Q: What surface of the target does the binder cover?

A: A largely hydrophobic patch on the ribosomal silencing factor RsfS from Candidatus Tectomicrobia, made of strands, a helical stretch and nearby loops. All structures and binding effects here are computed, not measured.

Q: The target sequence is: MLSIEEKTRICALAADSRKANGILVLDVGPLSSIADRFLICSGSSDRQVRAIADAIREELSKQGEKPLAVEGYDQGTWILIDCADLILHVFDDETREFYNLEHLWHQAAKIDVAGLSPAPVAGG

The starting nanobody, our first baseline, is: EVQLVESGGGLVQAGESLRLSCAASGSISRIIIMGWYRQPPGKQREGVAAISDYGGTQYAESVKGRFAISKANAKNTVYLQMNSLRPEDTAVYYCKVGSLGGDYWGQGTQVTVSS

Numbering runs sequentially along each chain, and changes are always in the binder. Round one is Ser52Thr/Gly56Asp/Thr57Ser, in CDR2. Ser52 rests on target Leu104 and Trp105, while the other two graze Leu104. True or false: this is predicted to favor binding.

A: False; it strongly disfavors it. No reliable pose emerges. Branching at 52 or charge at 56 may suit this greasy spot poorly, but the changes cannot be separated.

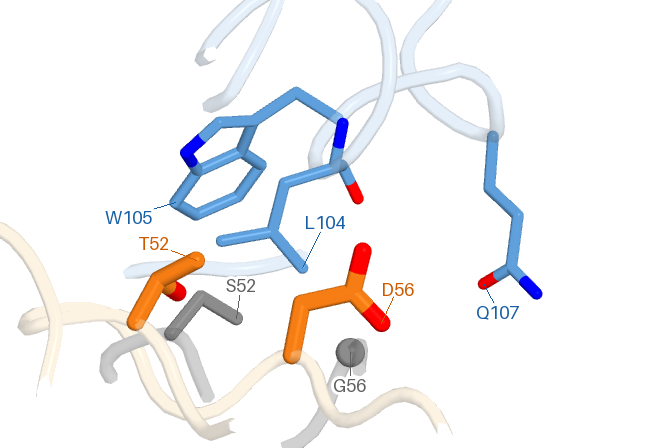
Ser52Thr and Gly56Asp near target Leu104 and Trp105, with old side chains gray, new ones orange and target residues blue. Here and below, any dashes link polar atoms that lie close in one sampled model; some don't hold up in repeat predictions, and the text doesn't count them.

Q: Next is Ile32Trp/Lys96Leu. Ile32 in CDR1 touches target Phe38, His89 and Leu101; Lys96 in CDR3 hydrogen-bonds to target Tyr99. Which way, if any, does predicted binding move?

A: Downward. Trp32 reaches additional target residues, including Trp78 and Leu80, but Leu96 hardly meets Tyr99, and binder Ile33 loses Leu101. Those losses may outweigh the wider coverage.

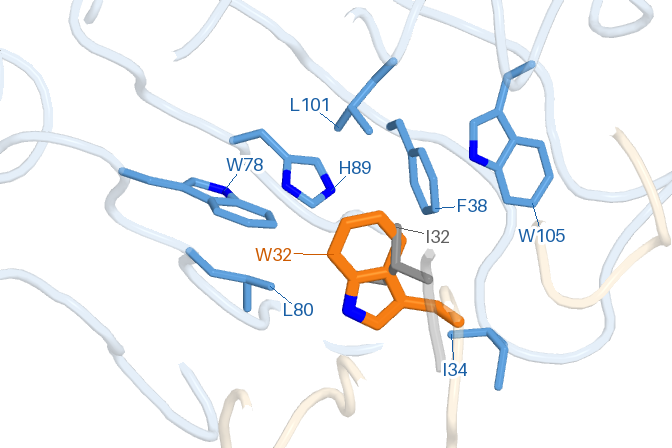
Ile32Trp among target Phe38, Trp78, His89 and Leu101.

Q: Take Lys96Tyr/Gly98Leu/Gly101Arg, in CDR3. Lys96 bonds to target Tyr99, Gly98 has no steady partner, and Gly101 skims target Glu71. Predicted gain, loss or neutral?

A: Gain, and this becomes the baseline. Tyr96 lies against Tyr99, Leu98 covers target Trp78 and Tyr99, and Arg101 touches target Ala69 and forms a salt bridge with Asp82. Giving the glycines side chains plausibly helps, though no single change can take the credit.

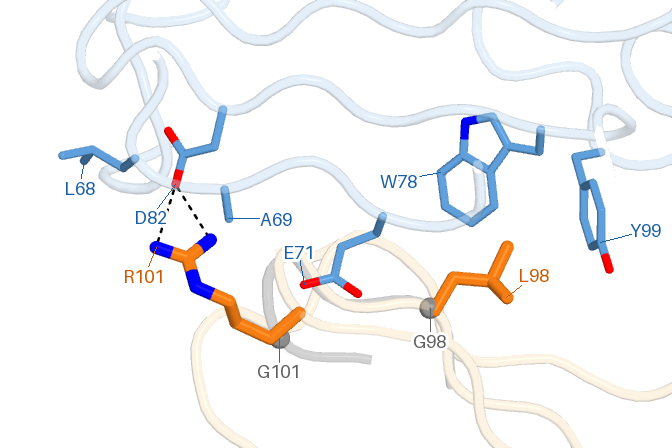
Gly101Arg and Gly98Leu near target Ala69, Trp78, Asp82 and Tyr99.

Q: In Ser52Asn/Leu98Tyr, the outgoing serine touches target Trp105, and the leucine Trp78 and Tyr99. Estimate whether predicted binding improves, suffers or holds.

A: It likely improves, and both changes carry forward. Asn52 hydrogen-bonds to the target's Leu104 backbone while nestling against Leu104 and Trp105; Tyr98 keeps Trp78. Binder Tyr54 gives up its own bond to that backbone, so the amide may be taking over as anchor.

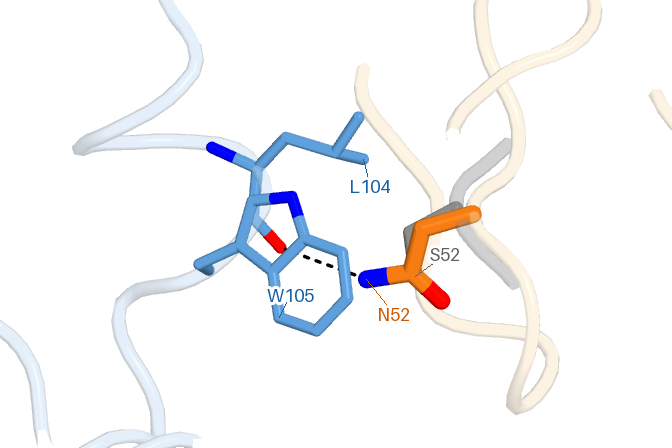
Ser52Asn beside target Leu104 and Trp105.

Q: Asn52Ser reverts that backbone-bonding residue alone. Is the prediction better, worse or the same as the baseline?

A: Much worse. Serine still touches target Leu104 and Trp105 but lacks the hydrogen bond, and Tyr54 regaining its own does not compensate. Asparagine's longer reach probably matters.

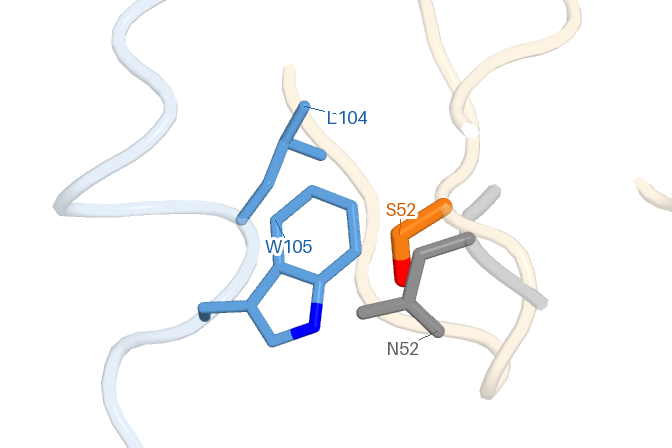
Asn52Ser beside target Leu104 and Trp105.

Q: Asn52Ile replaces the same amide, next to target Leu104 and Trp105. True or false: the model favors this.

A: False; it is heavily disfavored, with no dependable pose. Isoleucine is branched and its side chain cannot hydrogen-bond, so hydrophobicity alone seems insufficient here.

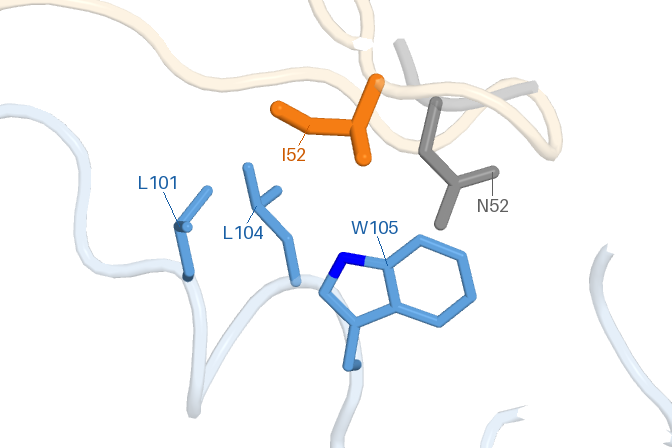
Asn52Ile near target Leu101, Leu104 and Trp105.

Q: Ile33Met alters a CDR1 residue touching target Trp78, Tyr99, Leu101 and Leu104. In what direction does computed binding go?

A: Upward, giving a new baseline. Met33 keeps only Leu104, but binder Tyr98 now hydrogen-bonds to Trp78 and meets target Leu80, while binder Ala50 reaches Leu104. A flexible, unbranched chain may let its neighbors settle.

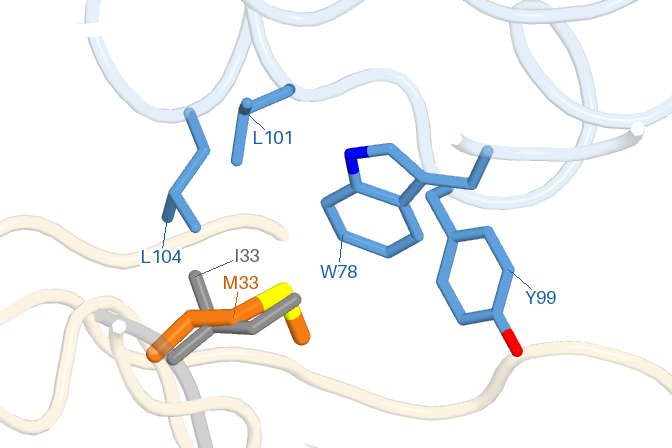
Ile33Met among target Trp78, Tyr99, Leu101 and Leu104.

Q: Consider Arg30Met/Thr57Leu. Arg30 hydrogen-bonds to the target's Ile34 backbone, and Thr57 brushes Leu104. Is the expected result a gain, a loss or neutral?

A: A loss. Met30 and Leu57 only graze those residues. The missing backbone bond is a plausible cause, though neither change appears alone.

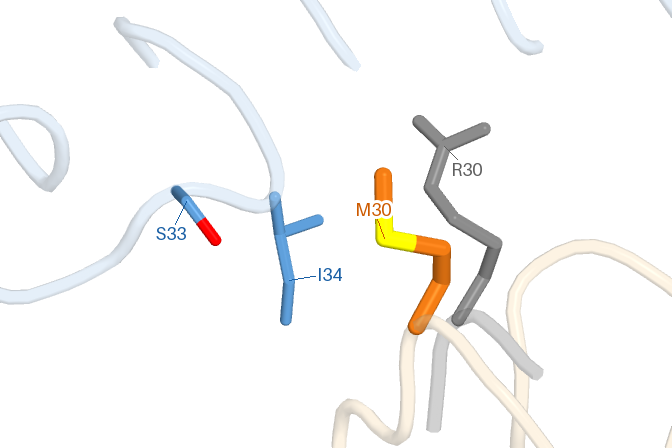
Arg30Met beside target Ser33 and Ile34.

Q: Tyr54Thr replaces a CDR2 ring lying against target Leu31 and Trp105. What is your estimate for binding?

A: It is predicted to suffer badly. Threonine keeps Leu31 but loses Trp105, presumably being too short to span both.

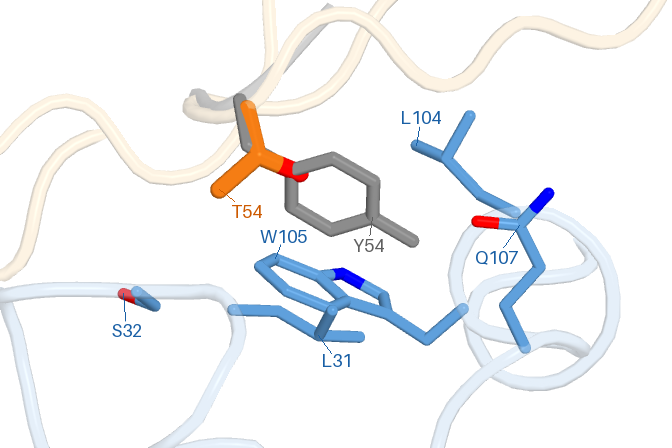
Tyr54Thr near target Leu31 and Trp105.

Q: Now Asp53Glu/Tyr98His. Asp53 hydrogen-bonds to target Ser32 and touches Ile34 and Trp105; Tyr98 bonds to Trp78 and touches Leu80. Better, worse or the same in the model?

A: Far worse, without a trustworthy pose. A longer acid may misfit the target loop, or a smaller, more polar ring may cover Trp78 poorly.

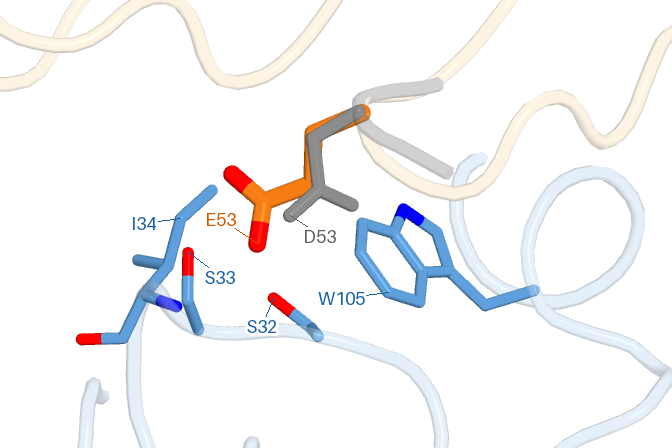
Asp53Glu, laid onto the earlier design's pose, near target Ser32, Ile34 and Trp105.

Q: Asn52Arg/Tyr98Val replaces the residues bonded to the target's Leu104 backbone and Trp78. True or false: predicted binding benefits.

A: False; it falls sharply, and the binder cannot be placed with confidence. Arginine may be too long, and valine offers neither ring nor hydroxyl. Either could be responsible.

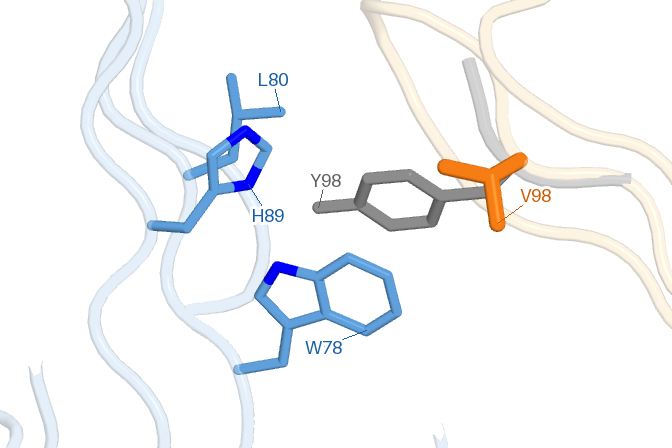
Tyr98Val, laid onto the earlier design's pose, near target Trp78, Leu80 and His89.

Q: Tyr54Met swaps the ring on target Leu31 and Trp105 for a flexible chain. Where does predicted binding head?

A: Downward, though less steeply than with threonine. Met54 touches target Leu31 and Ser32 but misses Trp105. Its hydrophobic length may partly substitute for the ring.

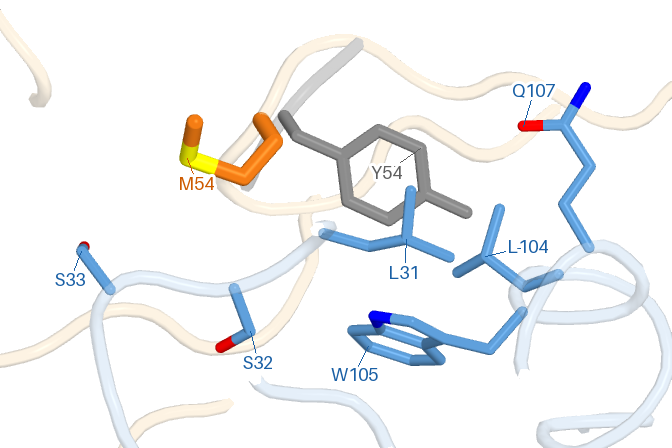
Tyr54Met near target Leu31, Ser32 and Trp105.

Q: Gly102Gln changes a CDR3 residue that just skims target Glu71. Label the prediction: gain, loss or neutral.

A: A large loss. Gln102 finds no steady partner, and binder Tyr98 loses its bond to Trp78. Local contacts explain little; the loop may need glycine's backbone freedom.

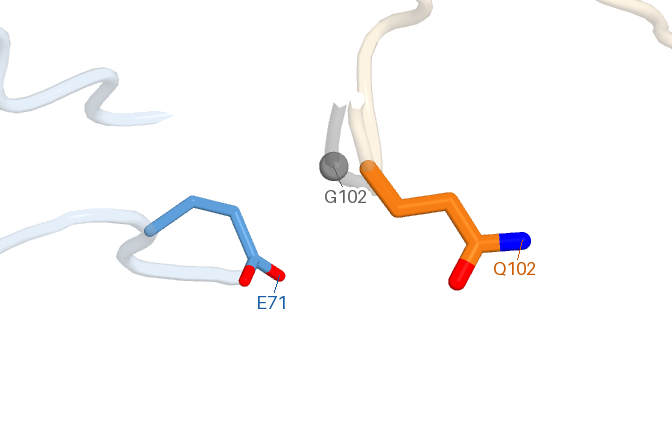
Gly102Gln near target Glu71.

Q: With Asp53Glu/Tyr54His, the old aspartate bonds to target Ser32, the tyrosine touches Leu31, and both meet Trp105. Would modelled binding improve, weaken or hold?

A: It likely weakens greatly. Glu53 hydrogen-bonds to target Ser32 and Ser33, and His54 to the Leu31 backbone, but both leave Trp105. Extra polar bonds apparently cannot replace that packing.

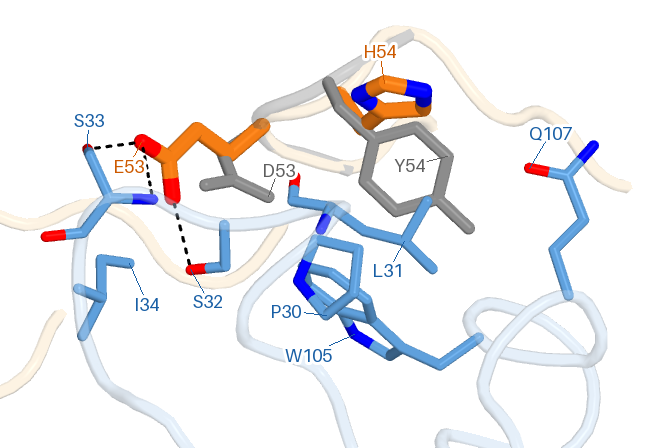
Asp53Glu and Tyr54His near target Leu31, Ser32, Ser33 and Trp105.

Q: Tyr54Arg puts a charge where the ring meets target Leu31 and Trp105. How does the prediction compare with the baseline?

A: Much worse. Arg54 touches target Leu31 and Ser32, and binder Gln58 loses a bond to the Leu104 backbone. Like every replacement at 54, it misses Trp105, which suggests that contact matters.

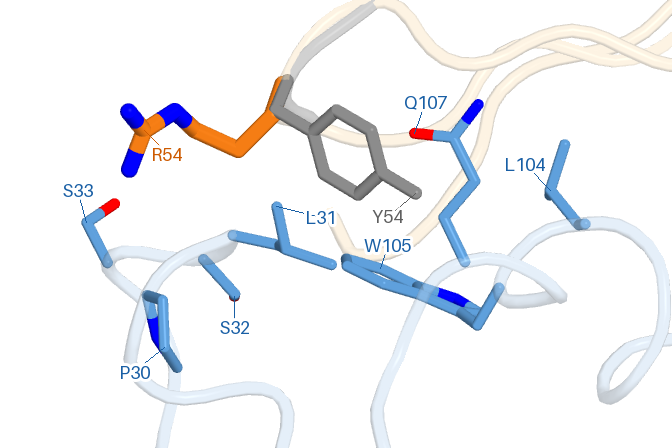
Tyr54Arg near target Leu31, Ser32 and Trp105.

Q: Consider Ile31Thr/Asp53Phe/Tyr96Phe. Ile31 grazes target Ile34, Asp53 bonds to Ser32, and Tyr96 rests on Tyr99. True or false: this is expected to aid binding.

A: False; it is strongly disfavored, and no convincing pose forms. A bulky ring replacing Asp53's hydrogen bond is one suspect among three changes.

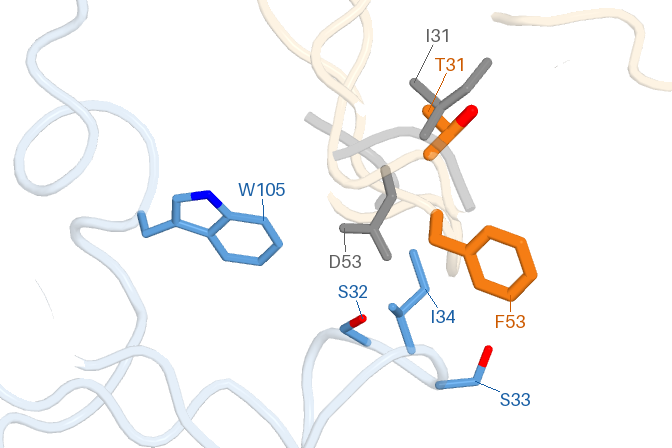
Asp53Phe and Ile31Thr near target Ser32, Ile34 and Trp105.

Q: Which design comes out best?

A: The baseline from round seven, carrying Ile33Met/Ser52Asn/Lys96Tyr/Gly98Tyr/Gly101Arg. It is predicted to bind far better than the start, with a confidently modelled interface.

Its sequence is: EVQLVESGGGLVQAGESLRLSCAASGSISRIIMMGWYRQPPGKQREGVAAINDYGGTQYAESVKGRFAISKANAKNTVYLQMNSLRPEDTAVYYCYVYSLRGDYWGQGTQVTVSS

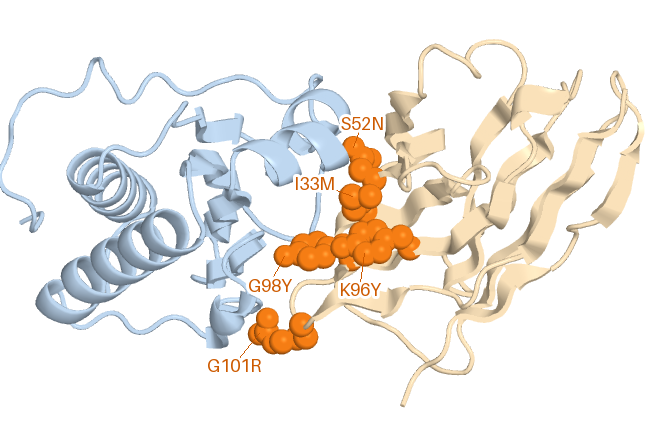
The final complex, target pale blue and binder pale orange, with side chains that differ from the start as orange spheres.

Q: What does this target want from a binder?

A: Single changes give the clearest lessons. The predictions favor Asn52 bonding to the target's Leu104 backbone, aromatic Tyr54 spanning target Leu31 and Trp105, flexible Met33 against target Leu104, and glycine at 102.

Evidence is less direct for Arg30 and Asp53 bonding to the target loop at Ile34 and Ser32, Tyr96 and Tyr98 on target Tyr99 and Trp78, and Arg101 pairing with target Asp82. Binder Ile32, Tyr37 and Leu100 add hydrophobic packing, and Gln58 adds hydrogen bonds.

The predictions argue against replacing Asn52 or Gly102, removing the ring at 54, or trading packing on target Trp105 for extra polar contacts.